# Reviewing a nanobody against Paracoccus SoxS

The target is the SoxS protein of Paracoccus, possibly a single domain of it. The site combines a stretch of strand, neighbouring helices and loops bearing hydrophobic side chains.

Target sequence: MRRRLVLGGMVALAGMRPALAAPRLRLMMVRRPGCVFCAQWDREIGPVYASRPEGRMAPLFMVDVEGPYPDGLALDRRPWLTPSFILLRDGQEVARFEGYPGAAKFFEVLRIMLDEARRSA

Starting nanobody (VHH): DVQLVESGGGLVQPGGSLRLSCAASGFTDSIDFMSWFRQAPGKEREFIGAIEWSGGNTYYAVSEKGRFTISRDNSKNTLYLQMNSLRPEDTAVYYCAANELMLTLKSKPPIEYWGQGTLVTVSS

This is the structural model for those sequences.
Amino acid sequence: MRRRLVLGGMVALAGMRPALAAPRLRLMMVRRPGCVFCAQWDREIGPVYASRPEGRMAPLFMVDVEGPYPDGLALDRRPWLTPSFILLRDGQEVARFEGYPGAAKFFEVLRIMLDEARRSA
Amino acid sequence: DVQLVESGGGLVQPGGSLRLSCAASGFTDSIDFMSWFRQAPGKEREFIGAIEWSGGNTYYAVSEKGRFTISRDNSKNTLYLQMNSLRPEDTAVYYCAANELMLTLKSKPPIEYWGQGTLVTVSS
């Protein structure tokens, strides 16, 4: 009972999804109002990002280049070009791409960044 | 190997205009961006704008809206900054920079080149 209840009671916790509660990889998109290439990204990538394997590996969040930035980030340098895409592992910068390479190349570049995250782990 | 030399700085009255140039030599096909920065006395270096070297797309800091224009002449490997409606707050040393890669990896940091700077003084 207790051993099975611990597992069985934790099966009732199957809805908690601890693997998703604290993703180790995140993609920070640095943007600003009036950014033409940010708007292009919104049209071409935004609708499909979360459904792609790369997007599921590194959930995206957005930050204005002027801040505020979330606490706990270790960036190699202050971003200044928008859009910029910074791959974070536990808040630490692993890779960044400055600019928007277009819809055809975006996920290819992101895969290269994700490969770097695996190598530096 | 790559050398950047800024010119065109000087003394100008408020409301005036200046055109800065950045001549590049030793330039390689791997340069992806050229940029303008400035540093006022006692302040951190501030981004002004950038241009993709091959594609010509330009990027500007929000604070420079409408007064500054970046352009290039690839036949001369020269970057330009046109500054209009100058104010005393624009007084700074202006720097040109070139970057080889848009993609930075922890295992392969970017290579950046910087010029020596040119002084712009806006004063009546």

Numbering runs sequentially along each chain and follows no antibody scheme. Every structure and every verdict on binding here is computed, not measured. Each variant is built on the best design so far, called the baseline, and compared with it.

## T58A and L105I

In the binder, Thr58 of CDR2 grazes target Phe37, while Leu105 of CDR3 rests against target Ile112 and Glu116. With T58A and L105I, the variant ranks about level, and the baseline stands.

Ile105 keeps only the Glu116 contact. Elsewhere, gains and losses may cancel: binder Tyr59 adds a hydrogen bond to the backbone of target Tyr100, for example, while binder Glu44 loses its salt bridge to target Arg78.

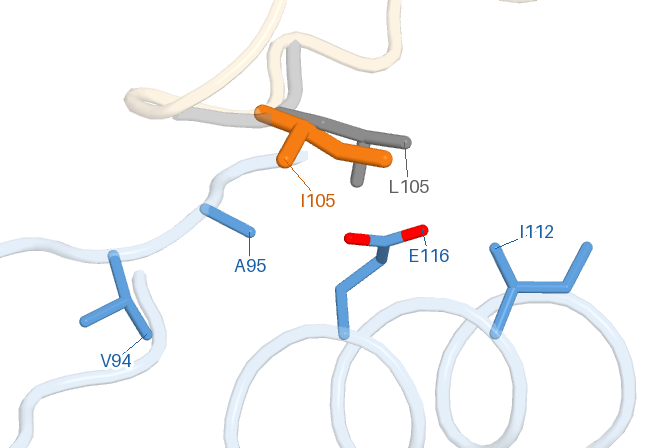
L105I is shown with the old side chain gray, the new one orange, and target Val94, Ile112 and Glu116 blue. These views use one predicted model apiece and draw its polar contacts as dashes; the text goes by what most predictions agree on, which may be fewer bonds.

## F33Y and S107T

F33Y adds a hydroxyl to a CDR1 ring lying against target Leu81. S107T adds a methyl to a CDR3 serine hydrogen-bonded to target Glu116. The pair comes out behind in the prediction and is dropped.

Binder Thr107 keeps the hydrogen bonds, but Tyr33 leaves Leu81 and only brushes target Glu98. Binder Val62 and Leu105 also lose contact with target Arg32 and Ile112, respectively, so looser packing may be the cost.

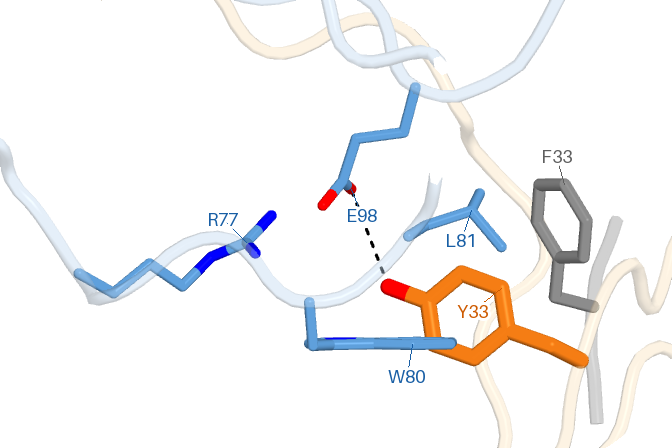
F33Y appears with target Trp80, Leu81 and Glu98.

## M102E and L105Y

Binder Met102, in CDR3, lies against target Phe97 and pairs backbones with Glu98. M102E makes it acidic, while L105Y enlarges the residue touching target Ile112 and Glu116. These substitutions are predicted to weaken binding sharply and are discarded.

The model finds no reliable placement for the nanobody. A charge beside an aromatic ring or crowding at the helix could be responsible.

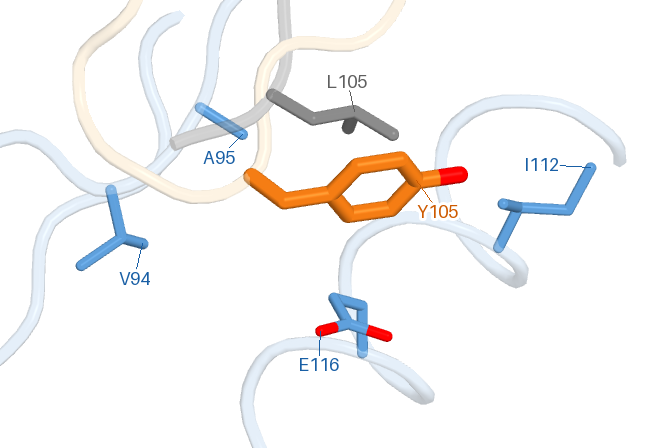
L105Y is drawn near target Val94, Ile112 and Glu116.

## A50E and Y59N

In CDR2, A50E replaces an alanine that just reaches target Leu81, and Y59N removes a ring contacting target Phe37 and Leu81. The variant ranks far lower, leaving the baseline in place.

No dependable complex emerges. Both substitutions bring polar groups to a hydrophobic patch, which probably repays little of the cost of shedding their water.

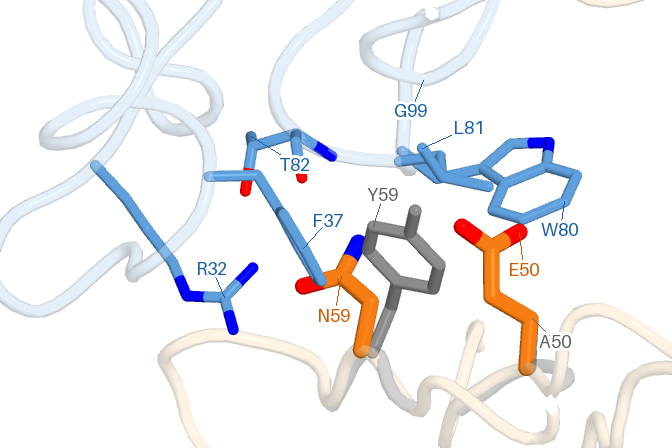
Y59N and A50E are shown with target Phe37, Trp80 and Leu81.

## F33Y and M102D

F33Y again alters the ring on target Leu81, and M102D puts a short acid in place of the methionine on target Phe97. By the model, this variant is much less likely to bind, and it is set aside.

Its position on the target is uncertain. Both acids at binder position 102 accompany large losses, suggesting a need for hydrophobic surface, though neither is tested alone.

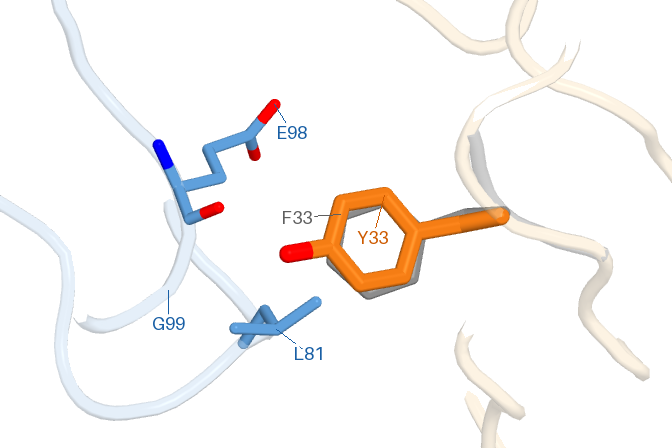
F33Y is pictured beside target Leu81, Glu98 and Gly99.

## T104M and S107Y

Binder Thr104 pairs its backbone with target Arg96, and binder Ser107 hydrogen-bonds to target Glu116. Enlarging both through T104M and S107Y is expected to hurt considerably, so neither is kept.

The prediction settles on no clear arrangement. Threonine favors extended backbones and may support the strand pairing, while tyrosine may be too large for the serine's place.

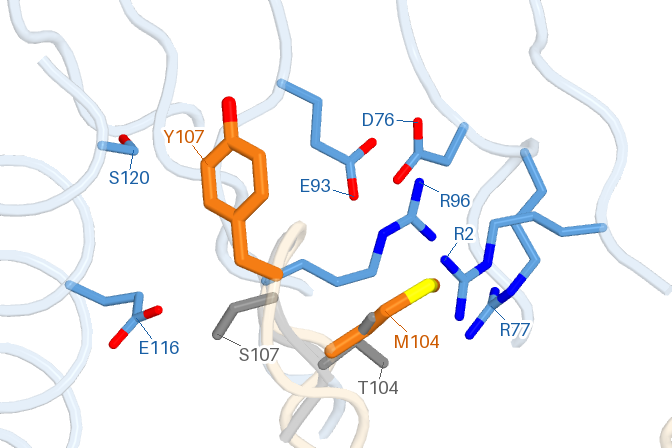
T104M and S107Y appear with target Glu93, Arg96 and Glu116.

## F33M and M102W

F33M swaps the ring on target Leu81 for a flexible chain, and M102W places an indole where methionine meets target Phe97. The variant comes out ahead in the prediction and becomes the baseline.

Binder Trp102 lies across target Phe97 and Glu98, whereas Met33 makes no lasting contact. Binder Val62 trades packing against target Arg32 for Val65 and gains a backbone hydrogen bond with target Trp80. Binder Leu103 reaches target Val109, although the salt bridge to target Arg78 goes. The broad indole plausibly drives the gain, but the substitutions are not tested separately.

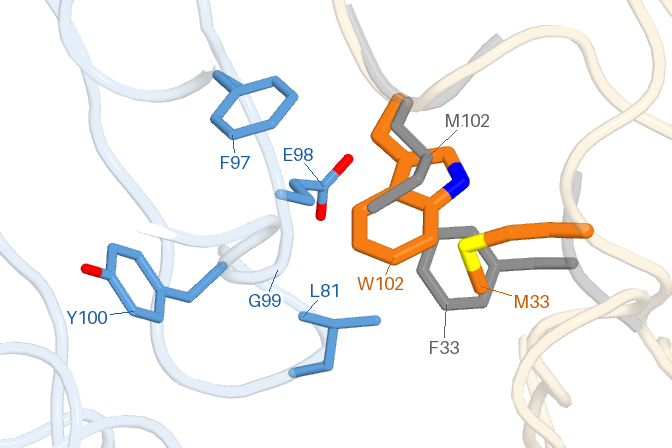
M102W and F33M are drawn with target Leu81, Phe97 and Glu98.

## G55S and T58A

G55S changes a CDR2 glycine with no persistent target contact, and T58A trims the threonine grazing target Phe37. Together they rank higher, and both carry forward.

Neither new residue adds a contact. Binder Leu105 even loses target Ile112, and binder Lys106 loses its backbone hydrogen bond to target Glu116. The contacts do not explain this gain.

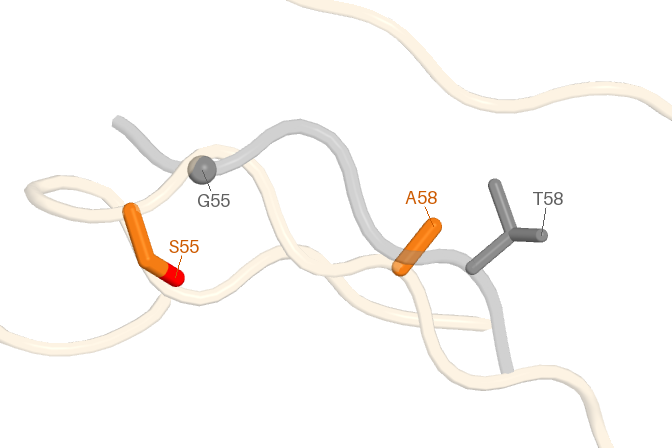
T58A and G55S are shown with no target residue near enough to draw.

## Y59W and L105R

Binder Tyr59 now nestles against target Phe37, Leu81 and Gly99 and hydrogen-bonds to the Tyr100 backbone, while binder Leu105 touches target Glu116. Y59W with L105R falls far behind in the prediction and is rejected.

No trustworthy pose results, although arginine could in principle pair with Glu116. Tryptophan lacks tyrosine's hydroxyl and may overfill its space.

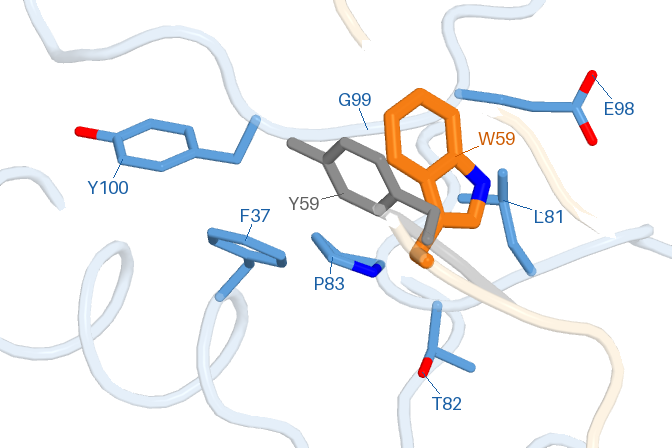
Y59W appears among target Phe37, Leu81, Gly99 and Tyr100.

## Y59I and S107R

Y59I removes the ring lying against target Phe37 and Leu81, and S107R puts a long cation where serine bonds to target Glu116. Predicted binding weakens greatly, so the baseline is unchanged.

The model cannot place this variant with confidence. Hydrophobicity alone may be insufficient at binder position 59, and size may matter more than complementary charge at 107.

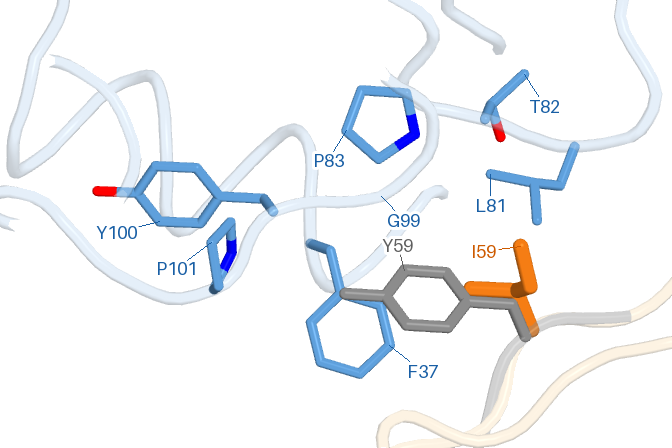
Y59I is pictured with target Phe37, Leu81 and Tyr100.

## K106T and S107F

Binder Lys106 forms a salt bridge with target Asp76 and touches Val94, while its neighbour Ser107 bonds to target Glu116. K106T and S107F leave the variant ranked much lower, and it goes no further.

The docking is unresolved. A likely cause is that neither new side chain can reproduce its predecessor's interaction with a target acid.

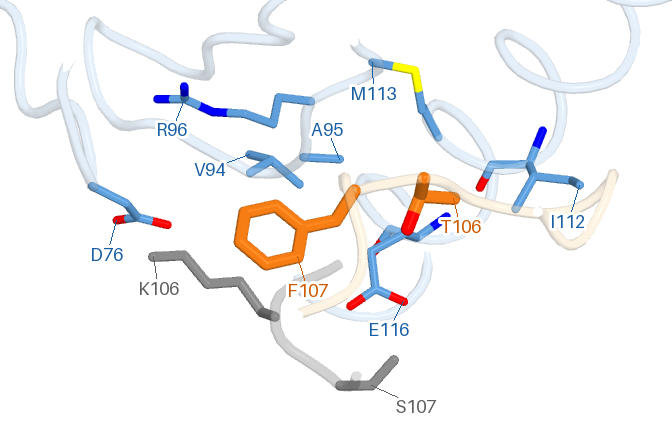
S107F and K106T are drawn near target Asp76, Val94 and Glu116.

## L101T and L105I

L101T replaces a CDR3 leucine that has no stable target contact, and L105I reshapes the one against target Glu116. The pair is predicted to strengthen binding and joins the baseline.

Ile105 still touches Glu116, and binder Thr101 stays uninvolved. Binder Lys106 regains backbone pairing with target Val94, although binder Ser107 loses its backbone bond to Glu116 and binder Lys108 approaches the like-charged target Arg119. The new β-branched residues may favor an extended CDR3. Since L105I brought no net gain alongside T58A, L101T or the changed background may matter.

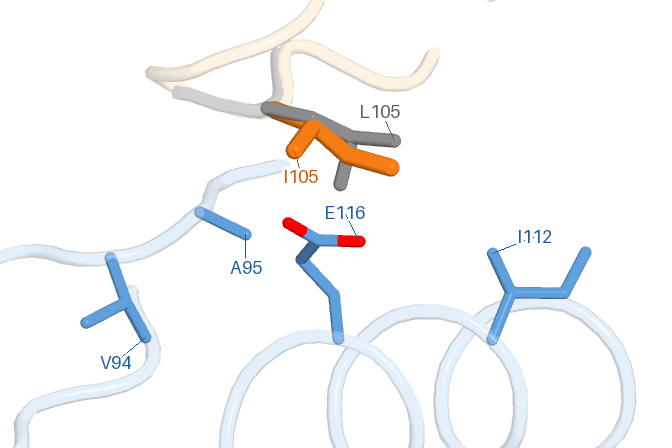
L105I is shown beside target Val94, Ala95 and Glu116.

## N57V and W102L

Binder Asn57, in CDR2, contacts target Phe37, and binder Trp102 now spans target Phe97, Glu98 and Gly99. With N57V and W102L, the model makes binding far less likely, and both are dropped.

Val57 retains its contact, but Leu102 reaches only Phe97. Reduced coverage of the target strand is the likelier explanation.

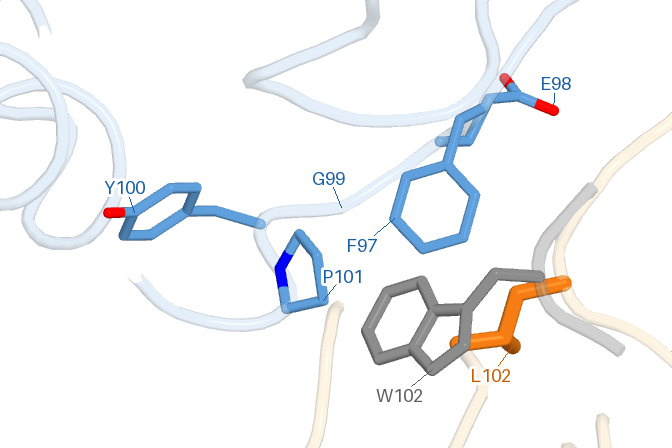
W102L appears with target Phe97, Glu98 and Gly99.

## Y59E and W102V

Y59E puts an acid where tyrosine meets target Phe37 and Leu81, and W102V shrinks the residue covering target Phe97 through Gly99. This combination is expected to hurt badly, and the baseline holds.

No credible pose remains, probably because both aromatic anchors disappear together.

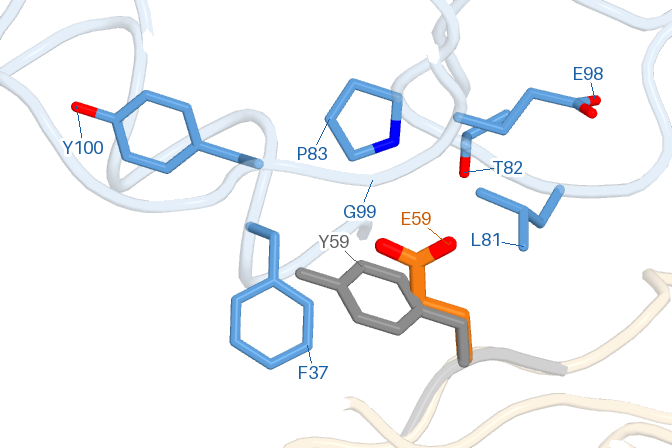
Y59E is drawn among target Phe37, Leu81 and Tyr100.

## L103I and I105V

Binder Leu103 sits against target Val109, Ile112 and Met113, and binder Ile105 against target Glu116. L103I and I105V make little difference to the ranking and are not adopted.

Both new residues keep the same partners, suggesting that this helix face tolerates modest changes in aliphatic shape.

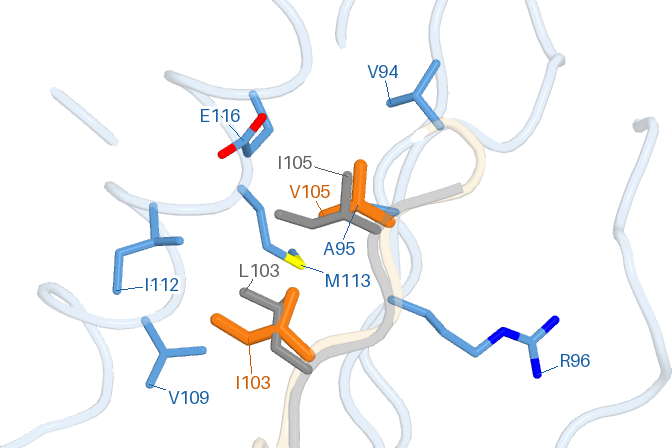
L103I and I105V are shown with target Val109, Ile112, Met113 and Glu116.

## A58E and K106L

A58E adds an acid where alanine skims target Phe37. K106L replaces the lysine that forms a salt bridge with target Asp76 and pairs backbones with Val94. The variant comes out far behind in the prediction and is not retained.

Its placement is unreliable. Both replacements of binder Lys106 accompany large losses, consistent with a valuable salt bridge, though the new acid may also contribute.

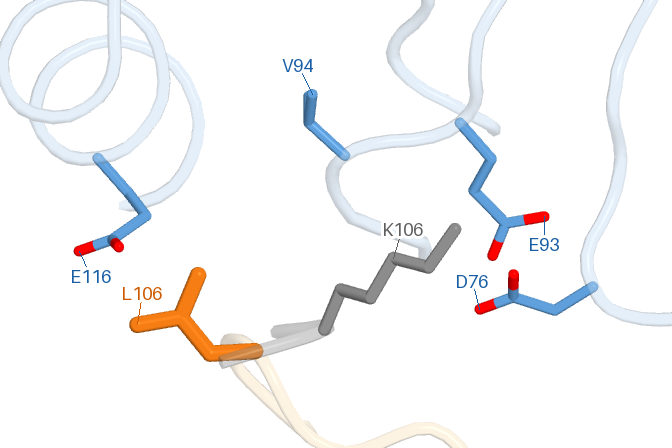
K106L is pictured near target Asp76, Glu93 and Val94.

## The resulting design

The best design carries F33M, G55S, T58A, L101T, M102W and L105I. It ranks far above the start, with a confidently predicted interface.

Final sequence: DVQLVESGGGLVQPGGSLRLSCAASGFTDSIDMMSWFRQAPGKEREFIGAIEWSSGNAYYAVSEKGRFTISRDNSKNTLYLQMNSLRPEDTAVYYCAANETWLTIKSKPPIEYWGQGTLVTVSS

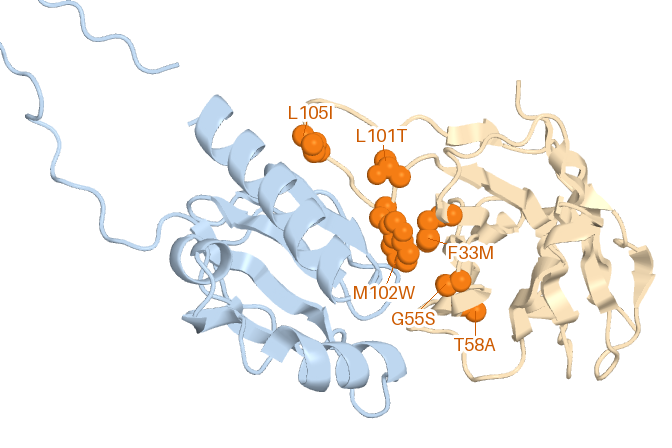
The whole complex shows the target in pale blue and the binder in pale orange, with substituted side chains as orange spheres.

## What SoxS wants from a binder

Because substitutions come in pairs, preferences at single positions are inferences. The predictions favor two aromatic anchors on the binder. Tyr59 covers target Phe37, Leu81 and Gly99 and bonds to the Tyr100 backbone, while Trp102 spans target Phe97 through Gly99. The binder's framework residues Phe37, Phe47 and Val62 support them around target Trp80.

In CDR3, the model favors an extended backbone that pairs binder Thr104 and Lys106 with target Arg96 and Val94. It prefers medium-sized aliphatic residues at binder positions 103 and 105 against the helix, lysine at 106 for target Asp76, and a small hydroxyl side chain at 107 for target Glu116.

The predictions argue against replacing binder Tyr59 or Lys106, placing acids or smaller aliphatic residues at 102, and putting aromatic rings or arginine at 105 or 107.